How does a small helical protein grip a surface that mixes positive charge with aromatic rings? That was the problem posed by our target, a DNA-binding transcriptional regulator of the PadR family. Its site set arginines beside tyrosines and a tryptophan, so covering the rings also meant displacing water from polar groups.

The target sequence: MKAQALHGHLDALLLAVLEGGALHGYAIIEALRVRSEGNLDLPTGTIYPALRRLERAGHVASTWSTVNGRERRTYELTDTGRRALAGERAGWHEFSSTVGRFLDPATPPANPA

The starting minibinder: SARRQGRELLRRAKEEERGQELTLEEAKALLERVMAEYDALRPGMSDDLAGEVAGLIDELMDKIEELAEEAAQ

The two are predicted to dock like this:
């Protein structure tokens, strides 16, 4: 899956990474890489503008704070961001379930999950 | 080494930032260089140094946003 094909999903992935708590930009990039098993090794020129876009949209907030004795800009979900993430998850679950009804040849008809 | 190159990147970029008041275009150009060099060097940097350069990226982003805000007014 190409990084450009993921641009519509990048926002949801960033929100998911931040669900566990505030992170600085380096940690966010590493979390994407690790959780994707190397498939999402994205450049800073893609990640940082996306974080600032999410902040402008009110889904993410950031502050300068001290991490291990050093000043770092940390990003965290807002309440609006948490709701957006929940919506992304629900949409993905419904999409995956619907597609599975057609692409899993052994799937019995009609279940809600 | 990536460690030495990363320290040089940080030193040089901070000198540019301090030595002259940057225009919006100069700040964007500096950020692009810092991002490109960081991405190339990141696998060999210590976590500490990588964090310092990431902090610089955020500082430049803030500066660019401020300069863009001023130009729009």
């Amino acid at each position: 899956m190409k990084a450009q094909a993921l641009h519509g999903h990048l926002d949801a992935l960033l929100l998911a990474v931040l669900e566990g708590g505030a992170l600085h930009g380096y940690a966010i990039i590493e979390a994407l890489r690790v959780r994707s098993e190397g498939n999402l090794d994205l450049p800073t020129g893609t990640i940082y503008p996306a974080l600032r876009r999410l902040e402008r949209a009110g889904h993410v907030a950031s502050t300068w704070s001290t991490v291990n004795g050093r000043e770092r800009r940390t990003y965290e979900l807002t309440d609006t961001g948490r709701r957006a993430l929940a919506g992304e998850r629900a949409g993905w679950h419904e999409f995956s379930s619907t597609v599975g009804r057609f692409l899993d040849p052994a799937t019995p008809p009609a279940n809600p999950a | 080494s990536a460690r030495r190159q990363g320290r040089e990147l940080l030193r040089r970029a901070k000198e540019e930032e301090r030595g002259q008041e940057l225009t919006l275009e100069e700040a964007k150009a500096l950020l692009e260089r810092v991002m490109a060099e960081y991405d190339a060097l990141r696998p060999g940097m210590s976590d500490d140094l990588a964090g310092e350069v990431a902090g610089l990226i955020d500082e430049l982003m803030d500066k660019i946003e401020e300069l863009a805000e001023e130009a729009a007014q």

Every structure and binding effect here was computed, and none was measured.

At the start, the binder's second helix lay against the target's Asp41 to Gly45 stretch. Its third helix ran past target Tyr26, Tyr48 and Trp64, presenting acidic side chains to target Arg52, Arg70 and Arg73. Each mutant was made from the best design so far and compared with it.

## Mutant 1: G55E/I57F/M61R

Applied to the starting design, G55E/I57F/M61R strongly disfavored predicted binding. In the binder's third helix, Gly55 had grazed target Trp64, while Ile57 and Met61 had rested on target Tyr48. No reliable bound arrangement remained. Met61 had also touched target Arg52, so an arginine there may have been repelled, but the replacements could not be judged separately.

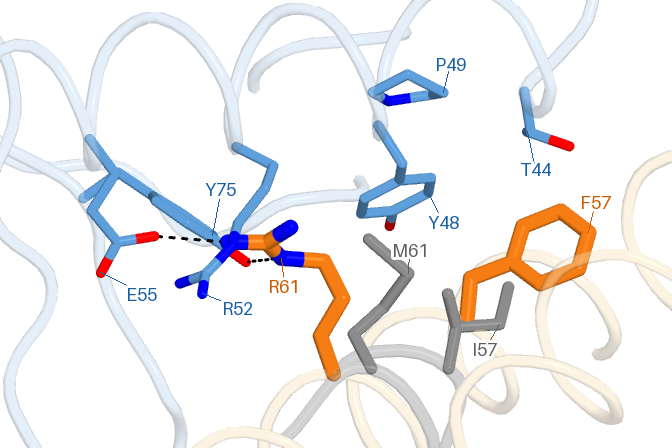
M61R and I57F near target Thr44, Tyr48 and Arg52, with old side chains gray, new ones orange and target residues blue. Here and below, any dashes link polar atoms that lie close in one sampled model; the text goes by what most predictions agree on, which may be fewer bonds.

## Mutant 2: G51Y

G51Y was predicted to be about neutral for binding. Binder Gly51, in the third helix, had scarcely reached target Arg72, whereas tyrosine lay against target His24, Tyr26 and Arg72. More contact brought no clear benefit, and the glycine stayed.

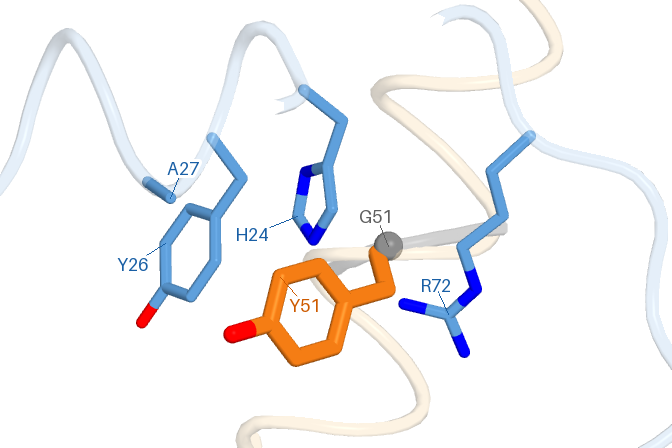
G51Y beside target His24, Tyr26 and Arg72.

## Mutant 3: D47M

With D47M, the starting design was roughly matched in predicted binding. Binder Asp47, early in the third helix, had touched and hydrogen-bonded to target Tyr26. Methionine kept the contact without the bond, suggesting that the bond was dispensable. The replacement was not kept.

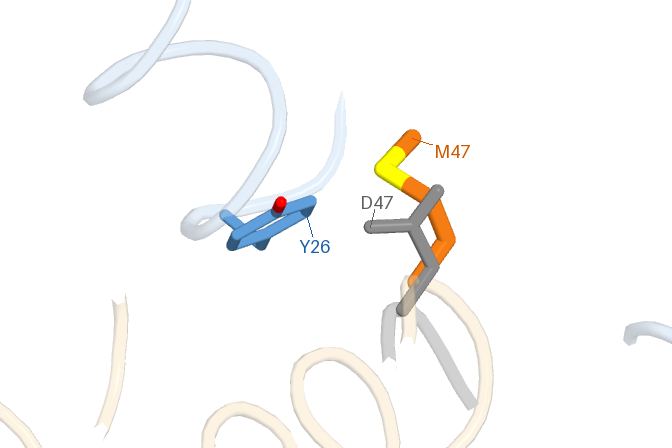
D47M beside target Tyr26.

## Mutant 4: Y38N/A50E/E59D

Y38N/A50E/E59D weighed heavily against binding in the prediction. Binder Tyr38, in the second helix, had leaned on target Thr44; asparagine instead hydrogen-bonded to target Tyr26. Binder positions 50 and 59 still met target Tyr26 and Trp64, respectively, but binder Asp47 lost its bond to Tyr26 and binder Asp58 its packing against target Tyr75. Losing a ring or crowding a charge against Tyr26 could each have contributed.

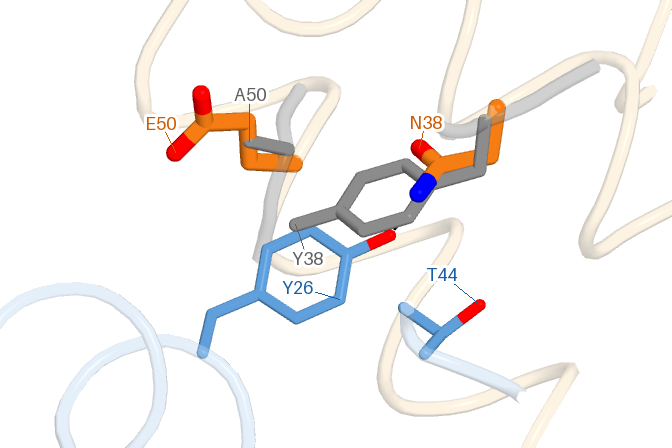
Y38N and A50E near target Tyr26 and Thr44.

## Mutant 5: G51W/I57R/E65W

G51W/I57R/E65W was predicted to be highly detrimental to binding, and no convincing complex emerged. Along the binder's third helix, it put bulk at Gly51, a charge where Ile57 had met target Thr44 and Tyr48, and a neutral ring where Glu65 had paired with target Arg52. Any of these might have been responsible.

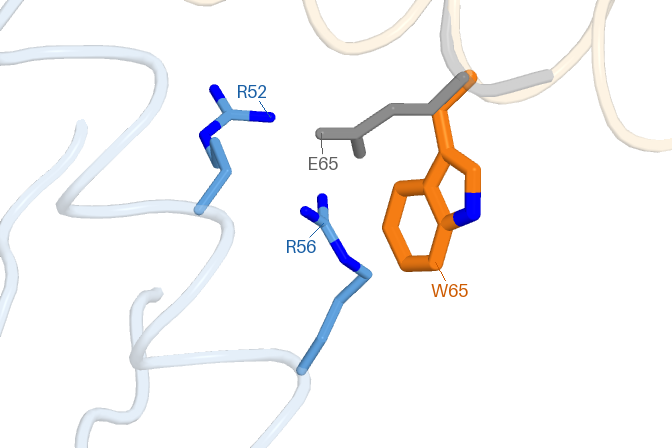
E65W, laid onto the earlier design's pose, near target Arg52 and Arg56.

## Mutant 6: A54V

A54V left the starting design much the better predicted binder. Binder Ala54, in the third helix, had only brushed target Tyr26 and Tyr48. Valine pressed against both and against target Gly25, while binder Asp58 gained a hydrogen bond to target Tyr48 and lost its packing on target Tyr75. The space was probably too tight for a branched side chain, and valine also suits helices less well.

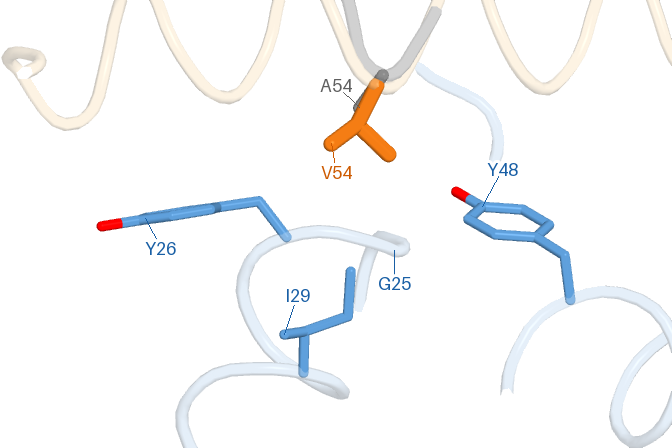
A54V among target Gly25, Tyr26, Ile29 and Tyr48.

## Mutant 7: D39L/R42K/A54S

Applied to the starting design, D39L/R42K/A54S sharply disfavored computed binding. In the binder's second helix, Asp39 had hydrogen-bonded to the backbone and side chain of target Thr44, and Arg42 had formed a salt bridge with target Asp41. The mutant could not be placed with confidence. Leucine's side chain cannot hydrogen-bond, though the shorter lysine or the polar serine at binder position 54 may also have mattered.

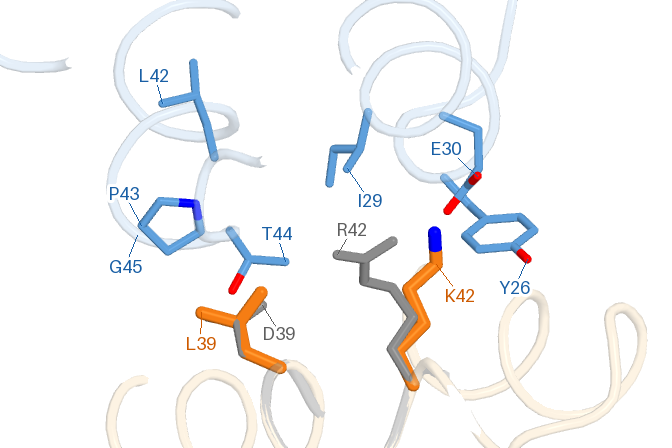
R42K and D39L, laid onto the earlier pose, near target Tyr26, Pro43 and Thr44.

## Mutant 8: D39A/E52K/E59Q

D39A/E52K/E59Q was predicted to be very harmful to binding, leaving no dependable docking. The binder lost acids at Asp39, by target Thr44; at Glu52, just within reach of target Arg72; and at Glu59, against target Trp64. A more positive binder plausibly suited this arginine-rich site poorly, but no single cause was isolated.

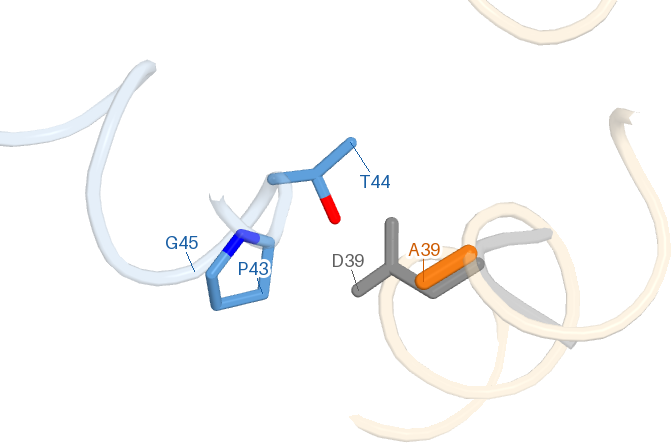
D39A, overlaid on the earlier pose, near target Pro43, Thr44 and Gly45.

## Mutant 9: R42A

Against R42A, the starting design remained the better binder in the prediction. Binder Arg42 had lain on target Tyr26 and paired with target Asp41, whereas alanine made no lasting contact. Those interactions apparently outweighed the cost of sitting near the like charge of target Arg33.

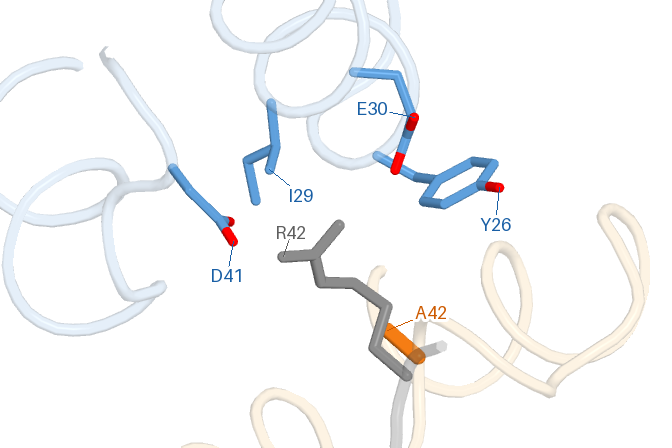
R42A near target Tyr26, Ile29, Glu30 and Asp41.

## Mutant 10: G55D

Applied to the starting design, G55D favored predicted binding. Where binder Gly55 had hardly met target Trp64, aspartate lay against target Arg72 and formed a salt bridge with it. Neighboring binder Ala54 also settled onto target Tyr26 and gained a backbone hydrogen bond to target Tyr48. A short acid seemed well matched to that arginine; the longer glutamate of mutant 1 was never tested alone. G55D was carried forward.

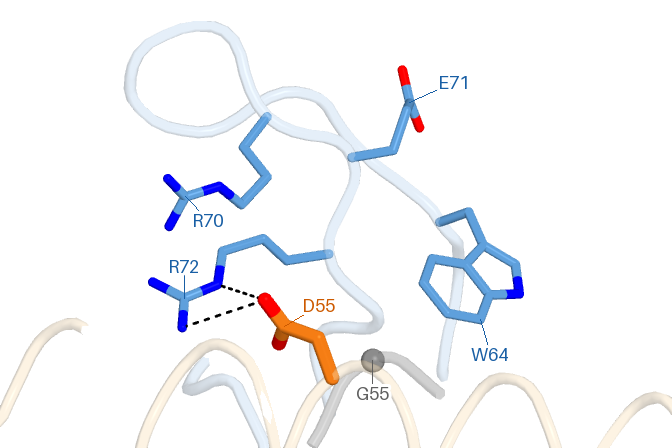
G55D near target Trp64, Arg70 and Arg72.

## Mutant 11: L30A/E32R/I57Y

On this new background, L30A/E32R/I57Y was predicted to be severely detrimental to binding. Binder Leu30 and Glu32, in the second helix, had made no persistent target contact, while binder Ile57 had sat against target Thr44 and Tyr48. No trustworthy complex resulted. Tyrosine may have been too bulky, or the other replacements may have disturbed the binder's fold.

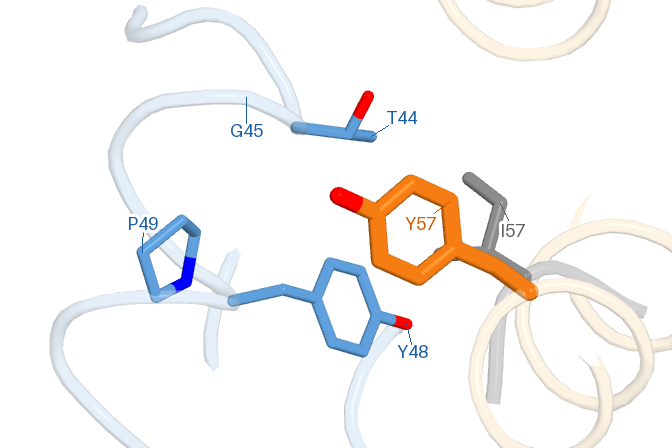
I57Y near target Thr44, Gly45, Tyr48 and Pro49.

## Mutant 12: D39K

D39K left the best design so far a much stronger predicted binder than the mutant, whose placement became uncertain. Here binder Asp39 was changed alone. It had nestled against target Pro43 and hydrogen-bonded to target Thr44, at the start of a helix. Exposed backbone amides at such a spot welcome a carboxylate, and lysine presumably could not stand in.

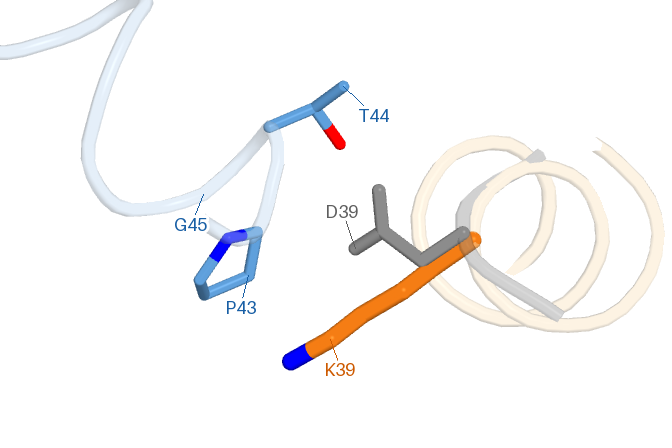
D39K, overlaid on the earlier pose, near target Pro43, Thr44 and Gly45.

## Mutant 13: E52V/D55G/D58P

E52V/D55G/D58P greatly disfavored modelled binding. Binder Glu52 had touched target Arg70, binder Asp55 had paired with target Arg72, and binder Asp58 had engaged target Arg52 and Tyr75. The binder now docked differently, with Val52 and Gly55 out of steady contact and Pro58 against target Thr44, Gly45, Tyr48 and Pro49. Both the lost acids and a helix-distorting proline were plausible causes.

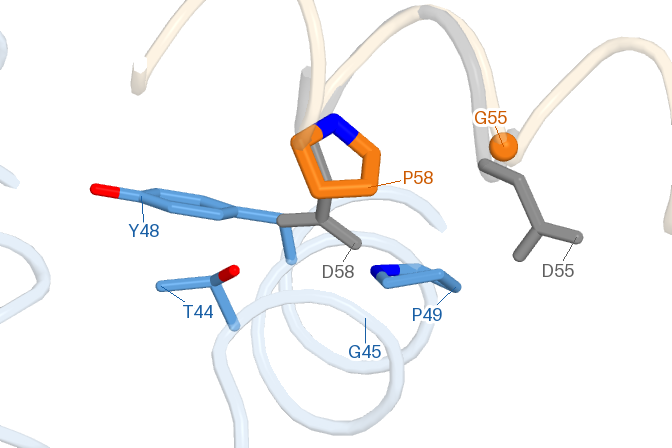
D58P and D55G, with the old binder laid onto the new pose, and target Thr44, Gly45, Tyr48 and Pro49.

## Mutant 14: D39E/G51D/D55F

D39E/G51D/D55F was expected to damage binding badly, and it yielded no credible bound structure. It lengthened the binder's acid facing target Thr44, added an acid near target Tyr26 and Arg72, and replaced Asp55, the binder's partner for Arg72, with a ring. Keeping the charge at binder position 39 was not enough in this company.

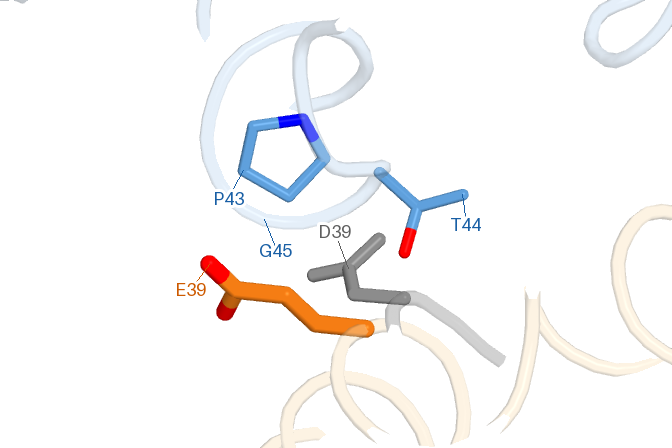
D39E near target Pro43, Thr44 and Gly45.

## Mutant 15: D48Q/G51D/E59D

With D48Q/G51D/E59D, the best design so far stayed ahead in predicted binding. Binder Asp51, unlike the glycine, hydrogen-bonded to target His24 and paired with target Arg70 and Arg72. However, binder position 48 lost its salt bridge to Arg70 and binder Glu52 its contact there, while binder Asp59 still touched target Trp64. The new pairings may have come at the expense of existing ones, though the contacts did not settle this.

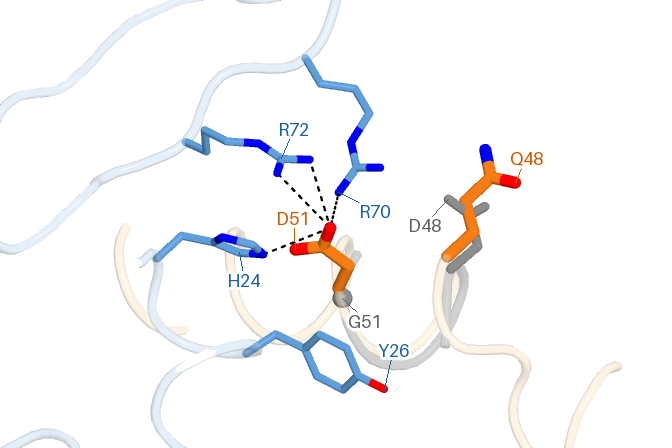
G51D and D48Q near target His24, Tyr26, Arg70 and Arg72.

## Mutant 16: D39Y/D48Q/D62Q

Applied to the best design so far, D39Y/D48Q/D62Q strongly disfavored predicted binding, and no well-defined complex remained. The binder gave up the carboxylates through which Asp39 had held target Thr44, Asp48 had held target Arg70, and Asp62 had held target Arg52 and Arg73. Glutamine cannot form salt bridges, so the loss may have extended beyond position 39.

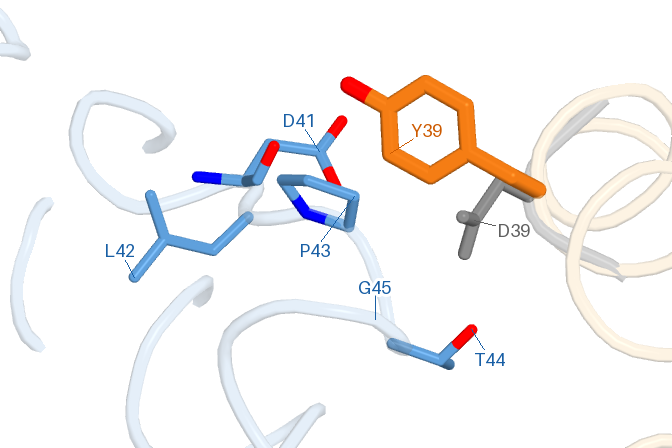
D39Y, laid onto the earlier pose, near target Asp41 through Gly45.

## Mutant 17: R3E/G51Y/E52D

R3E/G51Y/E52D was predicted to be beneficial for binding. Binder Tyr51 covered target His24, Tyr26 and Arg72, and binder Asp52 formed salt bridges with target Arg70 and Arg72, where glutamate had merely touched Arg70. Binder Asp55 gained a hydrogen bond to target His24, although binder Ala54 lost its recently acquired contacts. Position 3, in the binder's first helix, stayed off the interface.

Since G51Y alone had been neutral earlier, the gain may have come from the shorter acid or from cooperation among neighbors. All three replacements were carried forward.

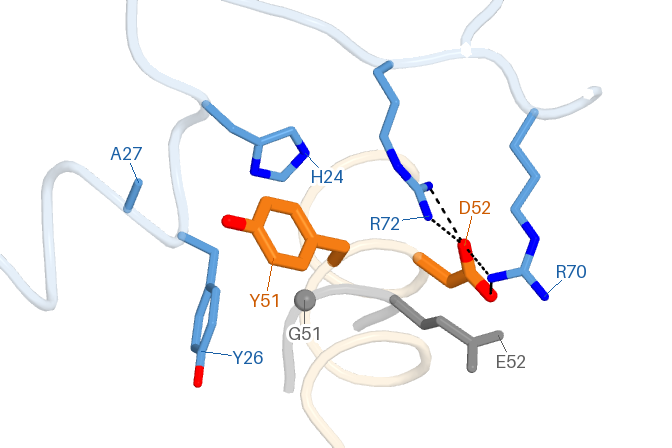
G51Y and E52D near target His24, Tyr26, Arg70 and Arg72.

## Mutant 18: D58E

With D58E, the best design so far was about matched in computed binding. Glutamate preserved the contacts of binder Asp58, including those to target Tyr48, Arg52, Trp64 and Tyr75, and added a salt bridge to target Arg73. Meanwhile binder Asp62 lost its hydrogen bond to Trp64, perhaps cancelling the gain. Asp58 stayed.

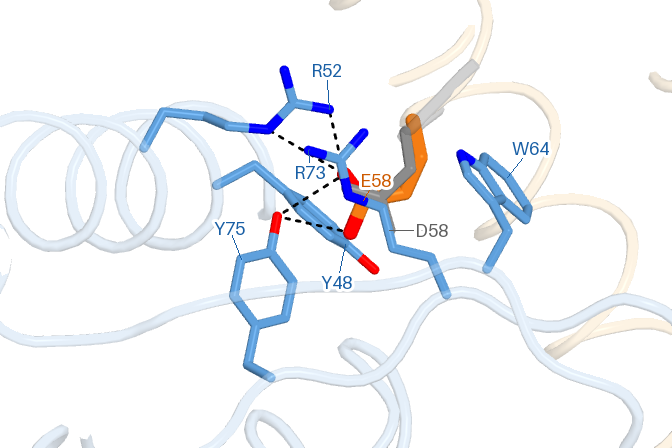
D58E among target Tyr48, Arg52, Trp64, Arg73 and Tyr75.

## Mutant 19: K14R/Y38F/D47V

Applied to the best design so far, K14R/Y38F/D47V favored predicted binding. Binder Phe38 kept the tyrosine's contact with target Thr44 and also reached target Tyr26. Binder Val47 gave up the aspartate's hold on Tyr26, and binder Arg42 left that ring and hydrogen-bonded to the backbone of target Leu42. Position 14, in the binder's first helix, made no steady contact either way. Better aromatic packing was one possible explanation, though no replacement was isolated. All three were kept.

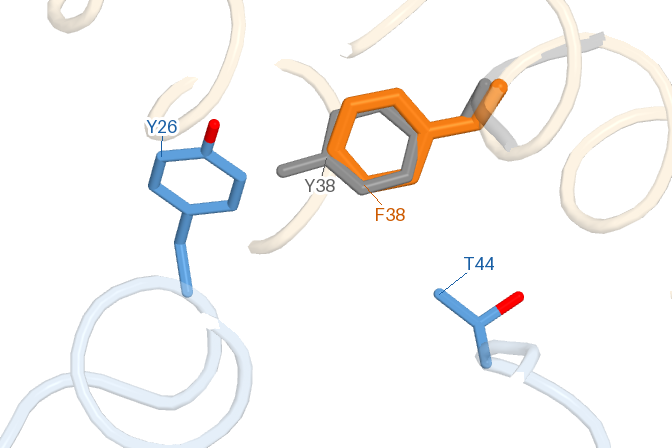
Y38F beside target Tyr26 and Thr44.

## The resulting design

The best design overall carried R3E/K14R/Y38F/D47V/G51Y/E52D/G55D. It was predicted to bind far better than the start, with a confidently modelled interface.

Its sequence: SAERQGRELLRRAREEERGQELTLEEAKALLERVMAEFDALRPGMSVDLAYDVADLIDELMDKIEELAEEAAQ

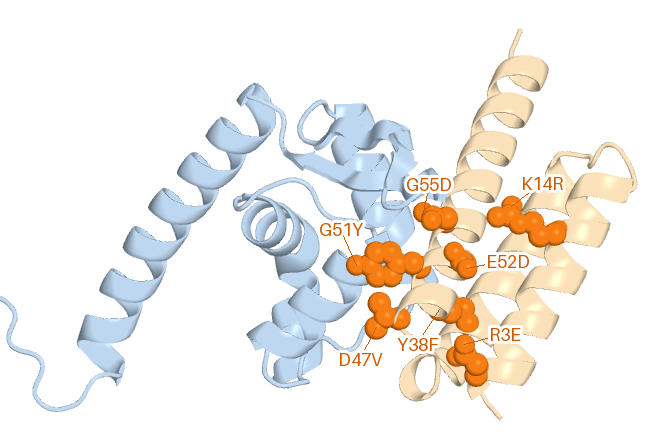
The whole final complex, with the target pale blue, the binder pale orange and side chains that differ from the start as orange spheres.

So what did this target want? The predictions favored well-placed acids along the binder's third helix: Asp52 facing target Arg70 and Arg72, Asp55 facing target Arg72 and His24, and Asp58, Asp62 and Glu65 around target Arg52. Asp55 was the only gain shown by a single replacement, and position 58 accepted either acid. On the binder's second helix, they favored Asp39 at target Thr44 and Arg42 at target Asp41.

Between these polar anchors, the favored design laid binder Met35, Phe38, Ala50, Tyr51, Ile57 and Met61 across target Tyr26, Thr44 and Tyr48, keeping a small alanine at binder position 54.

The predictions argued against putting valine at that position, trimming binder Arg42 to alanine, or replacing binder Asp39, where every variant fared far worse although only lysine was tried alone. With evidence only from combined replacements, they also argued against rings or a positive charge at binder position 57, proline within the third helix, and stripping away the acids that faced the target's arginines.